Substitutions in a minibinder against a Dermacoccaceae lipoprotein

The starting design is a 65-residue, four-helix minibinder, and its target is a lipoprotein with a Yx(FWY)xxD motif from Dermacoccaceae. All structures and outcomes here are computed, and none is an experimental measurement.

Target sequence: MGAAGLMATLAACGSSGSSGVSAPAASSGMATSAGSKAPATSATLKVAKTSLGEVVVGPNGRTAYMFGKDVKNSGKSSCTGPCLSYWPPVTTTGALKAIGVSGKVGTITTADGKKQVTLGGWPLYYYAGDGAAGDVKGQGNERFGGVWRALTAGGAEVTATAPPSSTGGGGKGGYSY

Starting binder: QSEYEKFEEYFSSKFEESPDAAELKRMFIEMPTEDYREFYRRYHGLSAEELIRRFREFFRELRRQ

The two are predicted to dock like this:
């Protein structure tokens, strides 16, 4: 009688040294990046499935676009002034991470001193007309003097066209040719 | 830079100066590209105040249809 199975193994703080990084289950730290402090906006680029196929999205799950007027690897954005009201940059003030993204990620410094995320040498932007994660309403948009396209995980522009009802500004995608 | 592109940058910059900038931005986003090109064809060259007035009217006409 009396199986007081007390496992006082907590005191076994022995040499957990390099024998492995088997971090005990501190899974409560799922918000370990404890995002609440992330006034530093970590930029975790990810991939998501959409009607265009798999595209790169920013940390908020929204589709990231490149701008065809930009010059790849120039370190500069050609979206200035009123353009930024519709195509805000994907920015970071903290760590830059990539999950499922094989293209080279980096940053450029915008005119106002922020760090804009790049992929494959392309500065990245969101589209103000996208209302939710999964939207790709900016695909094939031609406003502000260049074409806007989502990016593949490798950092290449997506050339597929969106369904007819989602050309930027709610246009008729069937007119893309 | 084409004349249409110059117009687009000019006119959208005037939204920022308007007390109803948010409404104008929404209308710009919602207006199909082909209709915005028609707006340009009809009204480019007008003053900013007249452009804004015509833009509201044009957008309302599109919505009635």
């Amino acid at each position: 009688m009396g199986a007081a199975g007390l496992m006082a193994t907590l005191a076994a703080c022995g040499s957990s040294g390099s024998s492995g990084v088997s971090a005990p289950a501190a899974s409560s730290g799922m918000a370990t990046s404890a995002g609440s402090k992330a006034p530093a906006t970590s930029a975790t680029l990810k991939v998501a499935k959409t009607s265009l196929g798999e595209v790169v999205v920013g940390p908020n799950g929204r589709t990231a676009y490149m701008f065809g007027k930009d010059v790849k690897n120039s370190g500069k954005s050609s979206c200035t002034g009123p353009c930024l009201s519709y195509w805000p940059p994907v920015t970071t003030t903290g760590a830059l991470k990539a999950i499922g993204v094989s293209g080279k990620v980096g940053t450029i410094t915008t005119a106002d001193g922020k760090k804009q995320v790049t992929l494959g040498g392309w500065p990245l932007y969101y589209y103000a007309g996208d209302g939710a994660a999964g939207d790709v309403k900016g695909q094939g948009n031609e406003r502000f003097g260049g074409v806007w396209r989502a990016l593949t995980a490798g950092g290449a522009e997506v050339t597929a066209t969106a369904p007819p009802s989602s050309t930027g500004g709610g246009g008729k995608g069937g007119y893309s040719y | 830079q084409s004349e249409y592109e110059k117009f687009e940058e000019y006119f959208s910059s005037k939204f920022e100066e308007s007390p109803d900038a948010a409404e104008l931005k929404r209308m710009f986003i919602e207006m199909p590209t082909e209709d915005y090109r028609e707006f340009y064809r009809r009204y480019h060259g007008l003053s900013a105040e007249e452009l804004i007035r015509r833009f509201r009217e044009f957008f309302r006409e599109l919505r009635r249809q």

Binder helix 1 lies against a target loop, with E8 touching target R143 and F144, and E5 forming a salt bridge to target K69. From helix 2, K25, F28 and I29 gather around target Y86. The backbones of binder F28 and M31 hydrogen bond to target R143, and Y36 of helix 3 rests against the same arginine.

Each design below is built on, and compared with, the best one so far, called the incumbent. Substitutions always refer to the binder.

1. L62K improves predicted binding by a large margin. The leucine in helix 4 has no consistent contact with the target, whereas the lysine lies against Y175, near the target's C terminus. The pose shifts as well, bringing binder E23 and R26 against target Y177, with a hydrogen bond from E23. Lysine can lay its methylene groups along an aromatic ring while keeping its charge in water, which may suit this spot, although the gain could owe as much to the new pose as to the lysine's own contact. This design becomes the incumbent.

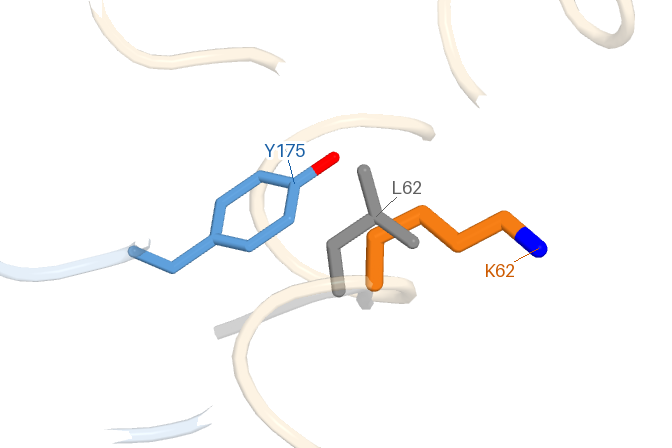
L62K beside target Y175, with the old binder overlaid on the new pose, the old side chain in gray, the new one in orange and the target in blue. Only one of the repeated predictions is pictured each time, with dashes for its possible hydrogen bonds; only those that persist from model to model count as bonds in the text.

2. With F15L, predicted binding is essentially unchanged. Both side chains only graze target Y86 from helix 1, so the aromatic ring seems to add little to the interface. Binder S12 gains contact with target F144 and binder E16 hydrogen bonds to target S85, while binder E8 loses its salt bridge to target R143 and binder R26 leaves target Y177. These changes may roughly cancel, and the incumbent stays.

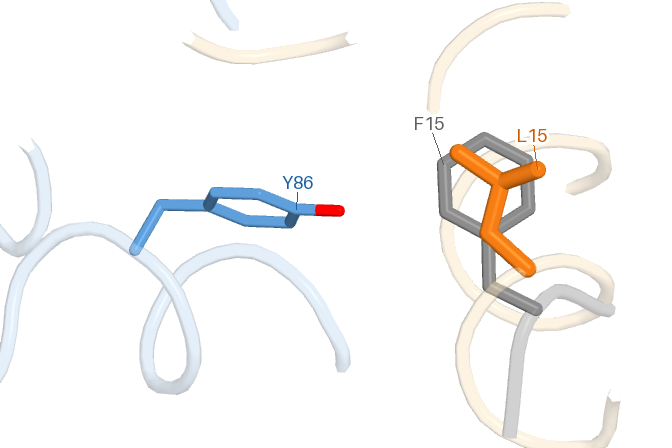
F15L shown with target Y86.

3. Predicted affinity falls with F59Y. In the incumbent, this helix 4 phenylalanine touches both Y175 and Y177 of the target, but the tyrosine keeps only Y175. Binder E23 and R26 also lose their hold on Y177. A plausible reading is that the added hydroxyl, which needs room and a polar partner, disturbs the way the target's tail settles on the binder. F59 is retained.

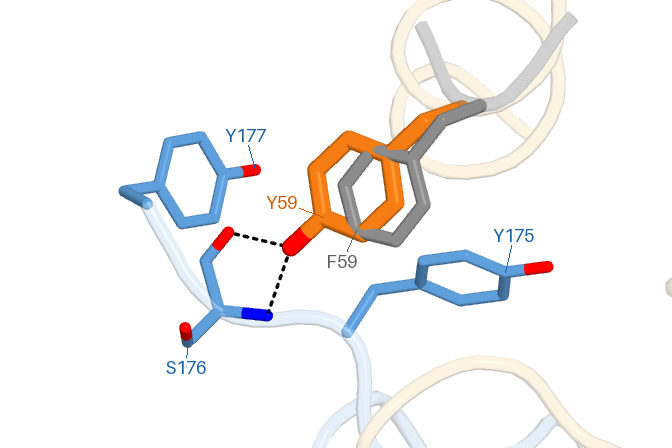
F59Y with target Y175, S176 and Y177.

4. E16L leaves predicted binding about where it was. The glutamate in helix 1 just brushes target S85, while the leucine makes fuller contact with target P82 and S85. Binder K25 picks up a hydrogen bond to the S85 backbone, and binder R26 loses contact with target Y177. The extra nonpolar contact brings no evident net benefit, so the substitution is not carried forward.

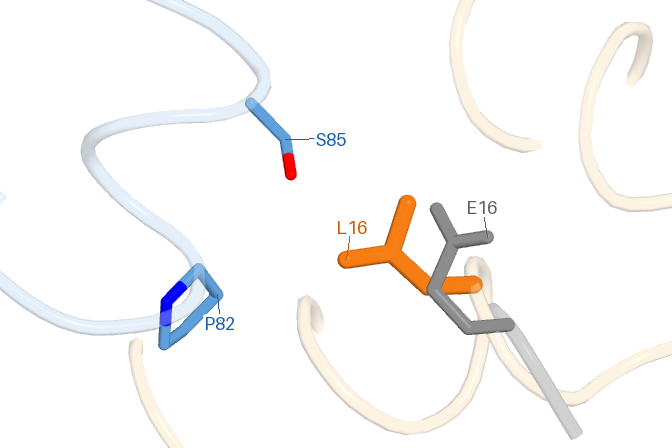
E16L next to target P82 and S85.

5. Y36L is computed to be favorable. In the current pose, the tyrosine has only a glancing contact with target R143, as does the leucine that replaces it, so direct contacts do not explain the gain. Nearby, binder T33 acquires a hydrogen bond to the backbone of target E142, and binder F28 stops leaning on R143. The smaller side chain may let the start of helix 3 settle closer to this target loop. The incumbent is now L62K+Y36L.

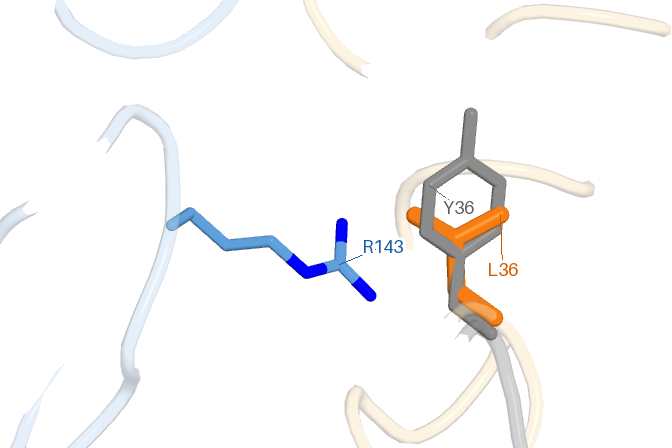
Y36L alongside target R143.

6. E5L sharply reduces predicted binding. The glutamate forms a salt bridge with target K69 and touches G145; the leucine contacts target F144 and G145 but has no charge to offer the lysine. Binder T33 also loses its hydrogen bond to target E142, while binder K25 gains contact with target S85. The missing ion pair is the likeliest cause, with nonpolar contact apparently a poor replacement. The incumbent keeps E5.

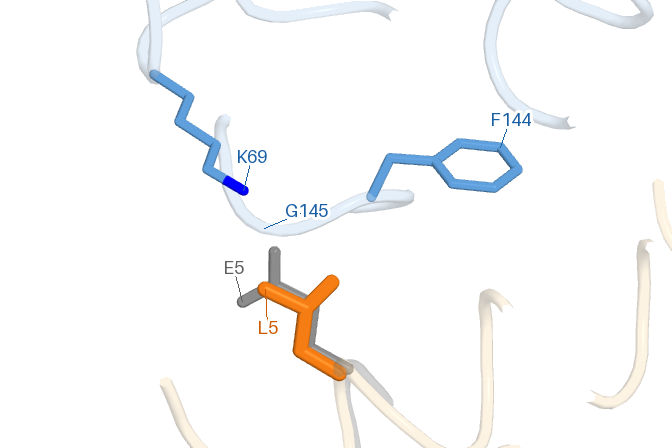
E5L among target K69, F144 and G145.

7. Predicted affinity rises with T33D. The threonine already hydrogen bonds to target R143 and the backbone of E142. Aspartate keeps the backbone bond, makes a salt bridge with R143 and fits against target N141 and E142. A short carboxylate that can accept a backbone hydrogen bond while pairing with arginine looks well matched to this site. Elsewhere, binder E30 forms a backbone-to-backbone hydrogen bond with target G174 and binder L36 closes onto R143, although binder S13 leaves target P82. L62K+Y36L+T33D becomes the incumbent.

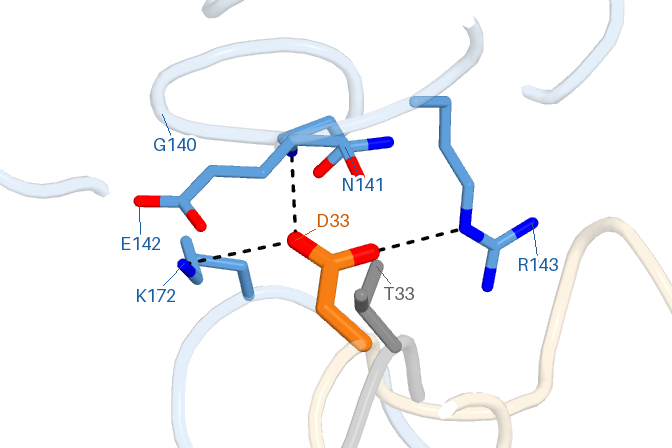
T33D with target G140, N141, E142, R143 and K172.

8. S12Y is computed to be strongly unfavorable. The serine in helix 1 sits against target Y86, but the tyrosine variant yields no reliable bound arrangement, so its contacts cannot be interpreted. One possibility is that a large ring simply does not fit where a small side chain meets the target. The serine stays.

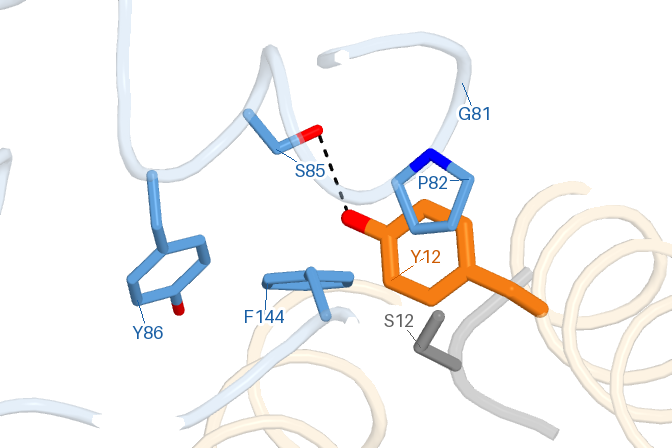
S12Y in the neighborhood of target P82, S85, Y86 and F144.

9. E9Y makes no appreciable difference to predicted binding. The glutamate touches target F144, and the tyrosine keeps that contact while reaching target P82 and C83. There is evidently room for a ring here, one helical turn from position 12, and the negative charge seems dispensable. Still, touching more of the target does not by itself make a better design, and the incumbent stands.

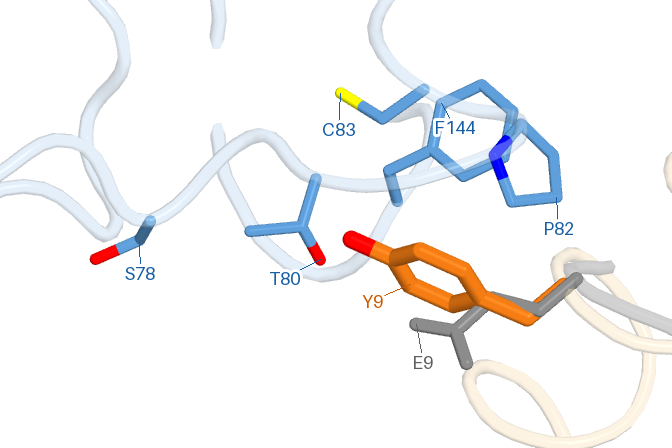
E9Y shown with target S78, T80, P82, C83 and F144.

10. With L36F, predicted binding is reduced. Either side chain rests on target R143. In the variant, binder E8 and F28 gain interactions with R143, and the backbone of binder R63 bonds to target Y177; against that, binder D33 loses target N141 and binder S12 loses target Y86. Leucine has now outperformed both tyrosine and phenylalanine, which suggests that the bulk or shape of the ring is the drawback, more than tyrosine's hydroxyl. L36 is kept.

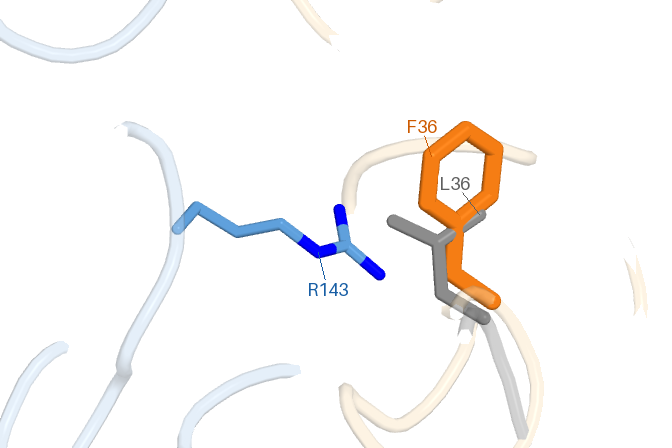
L36F beside target R143.

11. Predicted affinity falls steeply with F59L. The phenylalanine lies against target Y175 in this incumbent, whereas the leucine meets Y177 instead and the pose shifts. Binder E8 and S12 gain contacts, but helix 2 loosens: K25 loses its bond to target S85, F28 leaves target F144 and I29 leaves target G129. Together with F59Y, this suggests that a plain aromatic ring at position 59 helps set how the whole binder sits. The substitution is dropped.

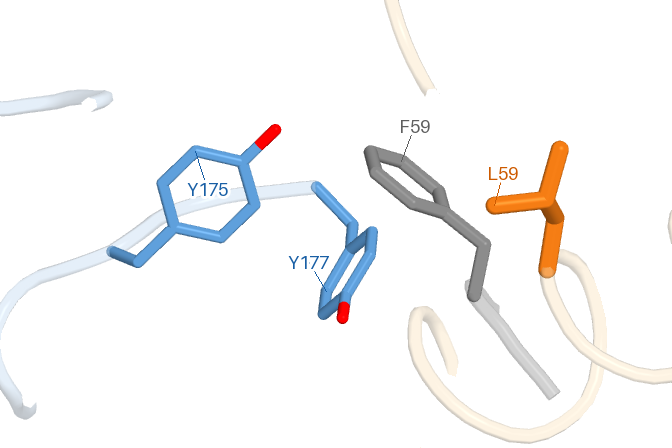
F59L with target Y175 and Y177.

12. R63K is computed to be about neutral. Arginine and lysine both lie along target Y175 and Y177. The lysine also hydrogen bonds to the backbone of target S176, and its own backbone bonds to Y177. Such bonds probably compete with water and add little, so either long, basic side chain appears to serve. R63 remains in the incumbent.

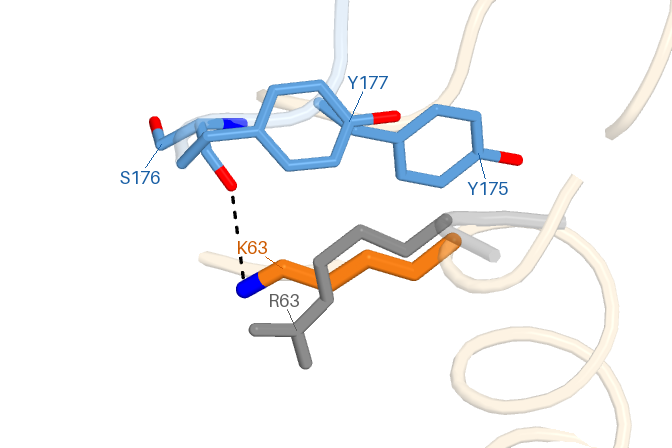
R63K next to target Y175, S176 and Y177.

13. K25V lowers predicted affinity. The lysine in helix 2 runs along target Y86 and hydrogen bonds to the backbone of target S85. Valine still touches Y86, but its short, nonpolar side chain cannot make that bond, and binder D33 also loses contact with target N141. The lost hydrogen bond is a likely cause, perhaps compounded by valine's low helix propensity. The incumbent is unaltered.

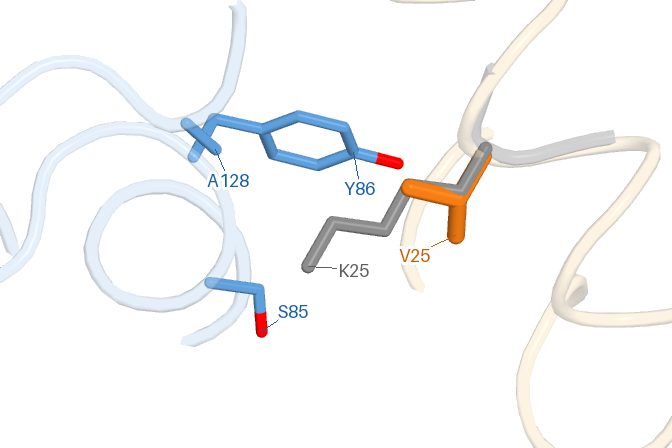
K25V near target S85, Y86 and A128.

14. For K25E, predicted binding is greatly reduced. Like valine, glutamate keeps contact with target Y86 but loses the bond to the S85 backbone. Binder D33 again leaves target N141, and this time binder S12 leaves Y86 too. Lysine can donate a hydrogen bond to a backbone carbonyl, whereas a carboxylate would tend to repel that oxygen, which may be why reversing the charge costs more than removing it. K25 stays.

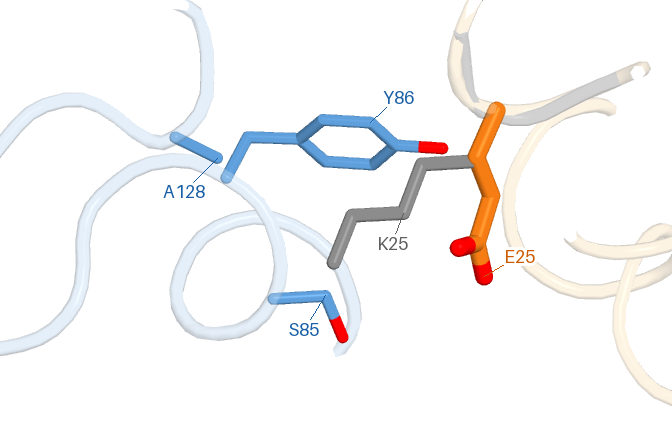
K25E near target S85, Y86 and A128.

15. P32Y is computed to be unfavorable. The proline, in the loop between helices 2 and 3, rests on target Y175. Tyrosine spreads across target G168, K172, Y175 and S176 and hydrogen bonds to the Y175 backbone. However, binder E30 loses its hydrogen bonds to target G174 and S176, and binder D35 loses its bond to Y175. The ring seems to win its contacts at the expense of an existing polar network, and proline's rigidity may be missed too. P32 is retained.

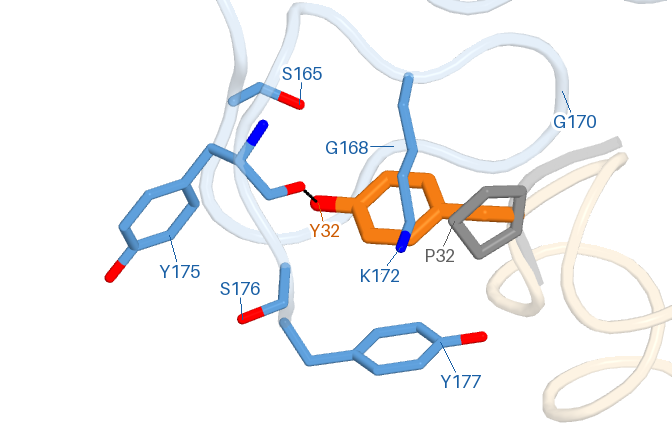
P32Y among target residues including G168, K172, Y175 and S176.

16. M31E brings a large fall in predicted affinity. This loop residue hydrogen bonds to target R143 through its backbone in both designs, so its own contact does not account for the result. The losses lie along helix 2, where K25, I29 and E30 give up interactions with target S85, G129 and G174, respectively. Binder S13 and F28 gain contact with target P82 and R143, evidently without compensating. Methionine may support the binder's local structure in a way that a charged residue cannot, and it is kept.

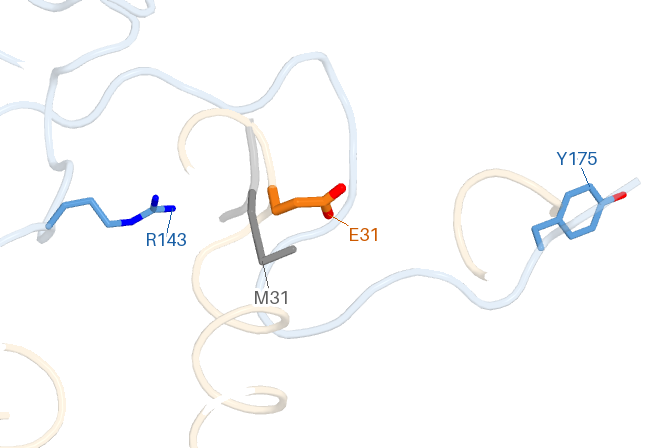
M31E with target R143 and Y175.

The best design overall is design 7, T33D+Y36L+L62K. Its predicted binding is much improved over the start, and its interface is modelled with confidence.

Final binder: QSEYEKFEEYFSSKFEESPDAAELKRMFIEMPDEDLREFYRRYHGLSAEELIRRFREFFREKRRQ

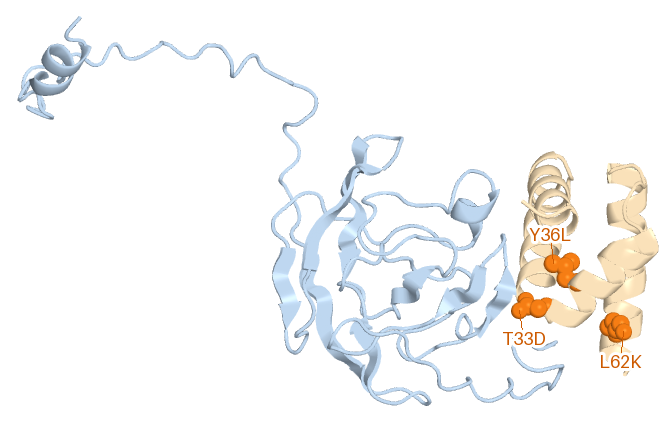
The whole final complex, with the target in pale blue, the binder in pale orange and the side chains of T33D+Y36L+L62K as orange spheres.

The predictions favor a binder that engages three parts of this target. Around target N141 to G145 and K69, they favor well-placed acidic residues: binder D33 pairs with R143 and bonds to the E142 backbone, while binder E5 pairs with K69. Leucine is preferred to an aromatic ring at binder position 36. Around target S85 and Y86, they favor a long hydrogen bond donor, lysine, at binder position 25 and the small serine over tyrosine at 12. Binder E8, F28 and I29 also contribute contacts in these two regions, though no substitution tests them.

At the target's tail, around Y175 and Y177, the preferred binder residues are phenylalanine at 59, lysine at 62 and either arginine or lysine at 63, with M31 and P32 preserved in the nearby loop. Binder positions 9, 15 and 16 tolerate the substitutions tried without benefiting. The changes to avoid, by these predictions, are trading the polar interactions at 5 or 25 for nonpolar contact, placing an acid at 25 or 31, putting a ring at 12, 32 or 36, and adding a hydroxyl to the ring at 59 or removing that ring.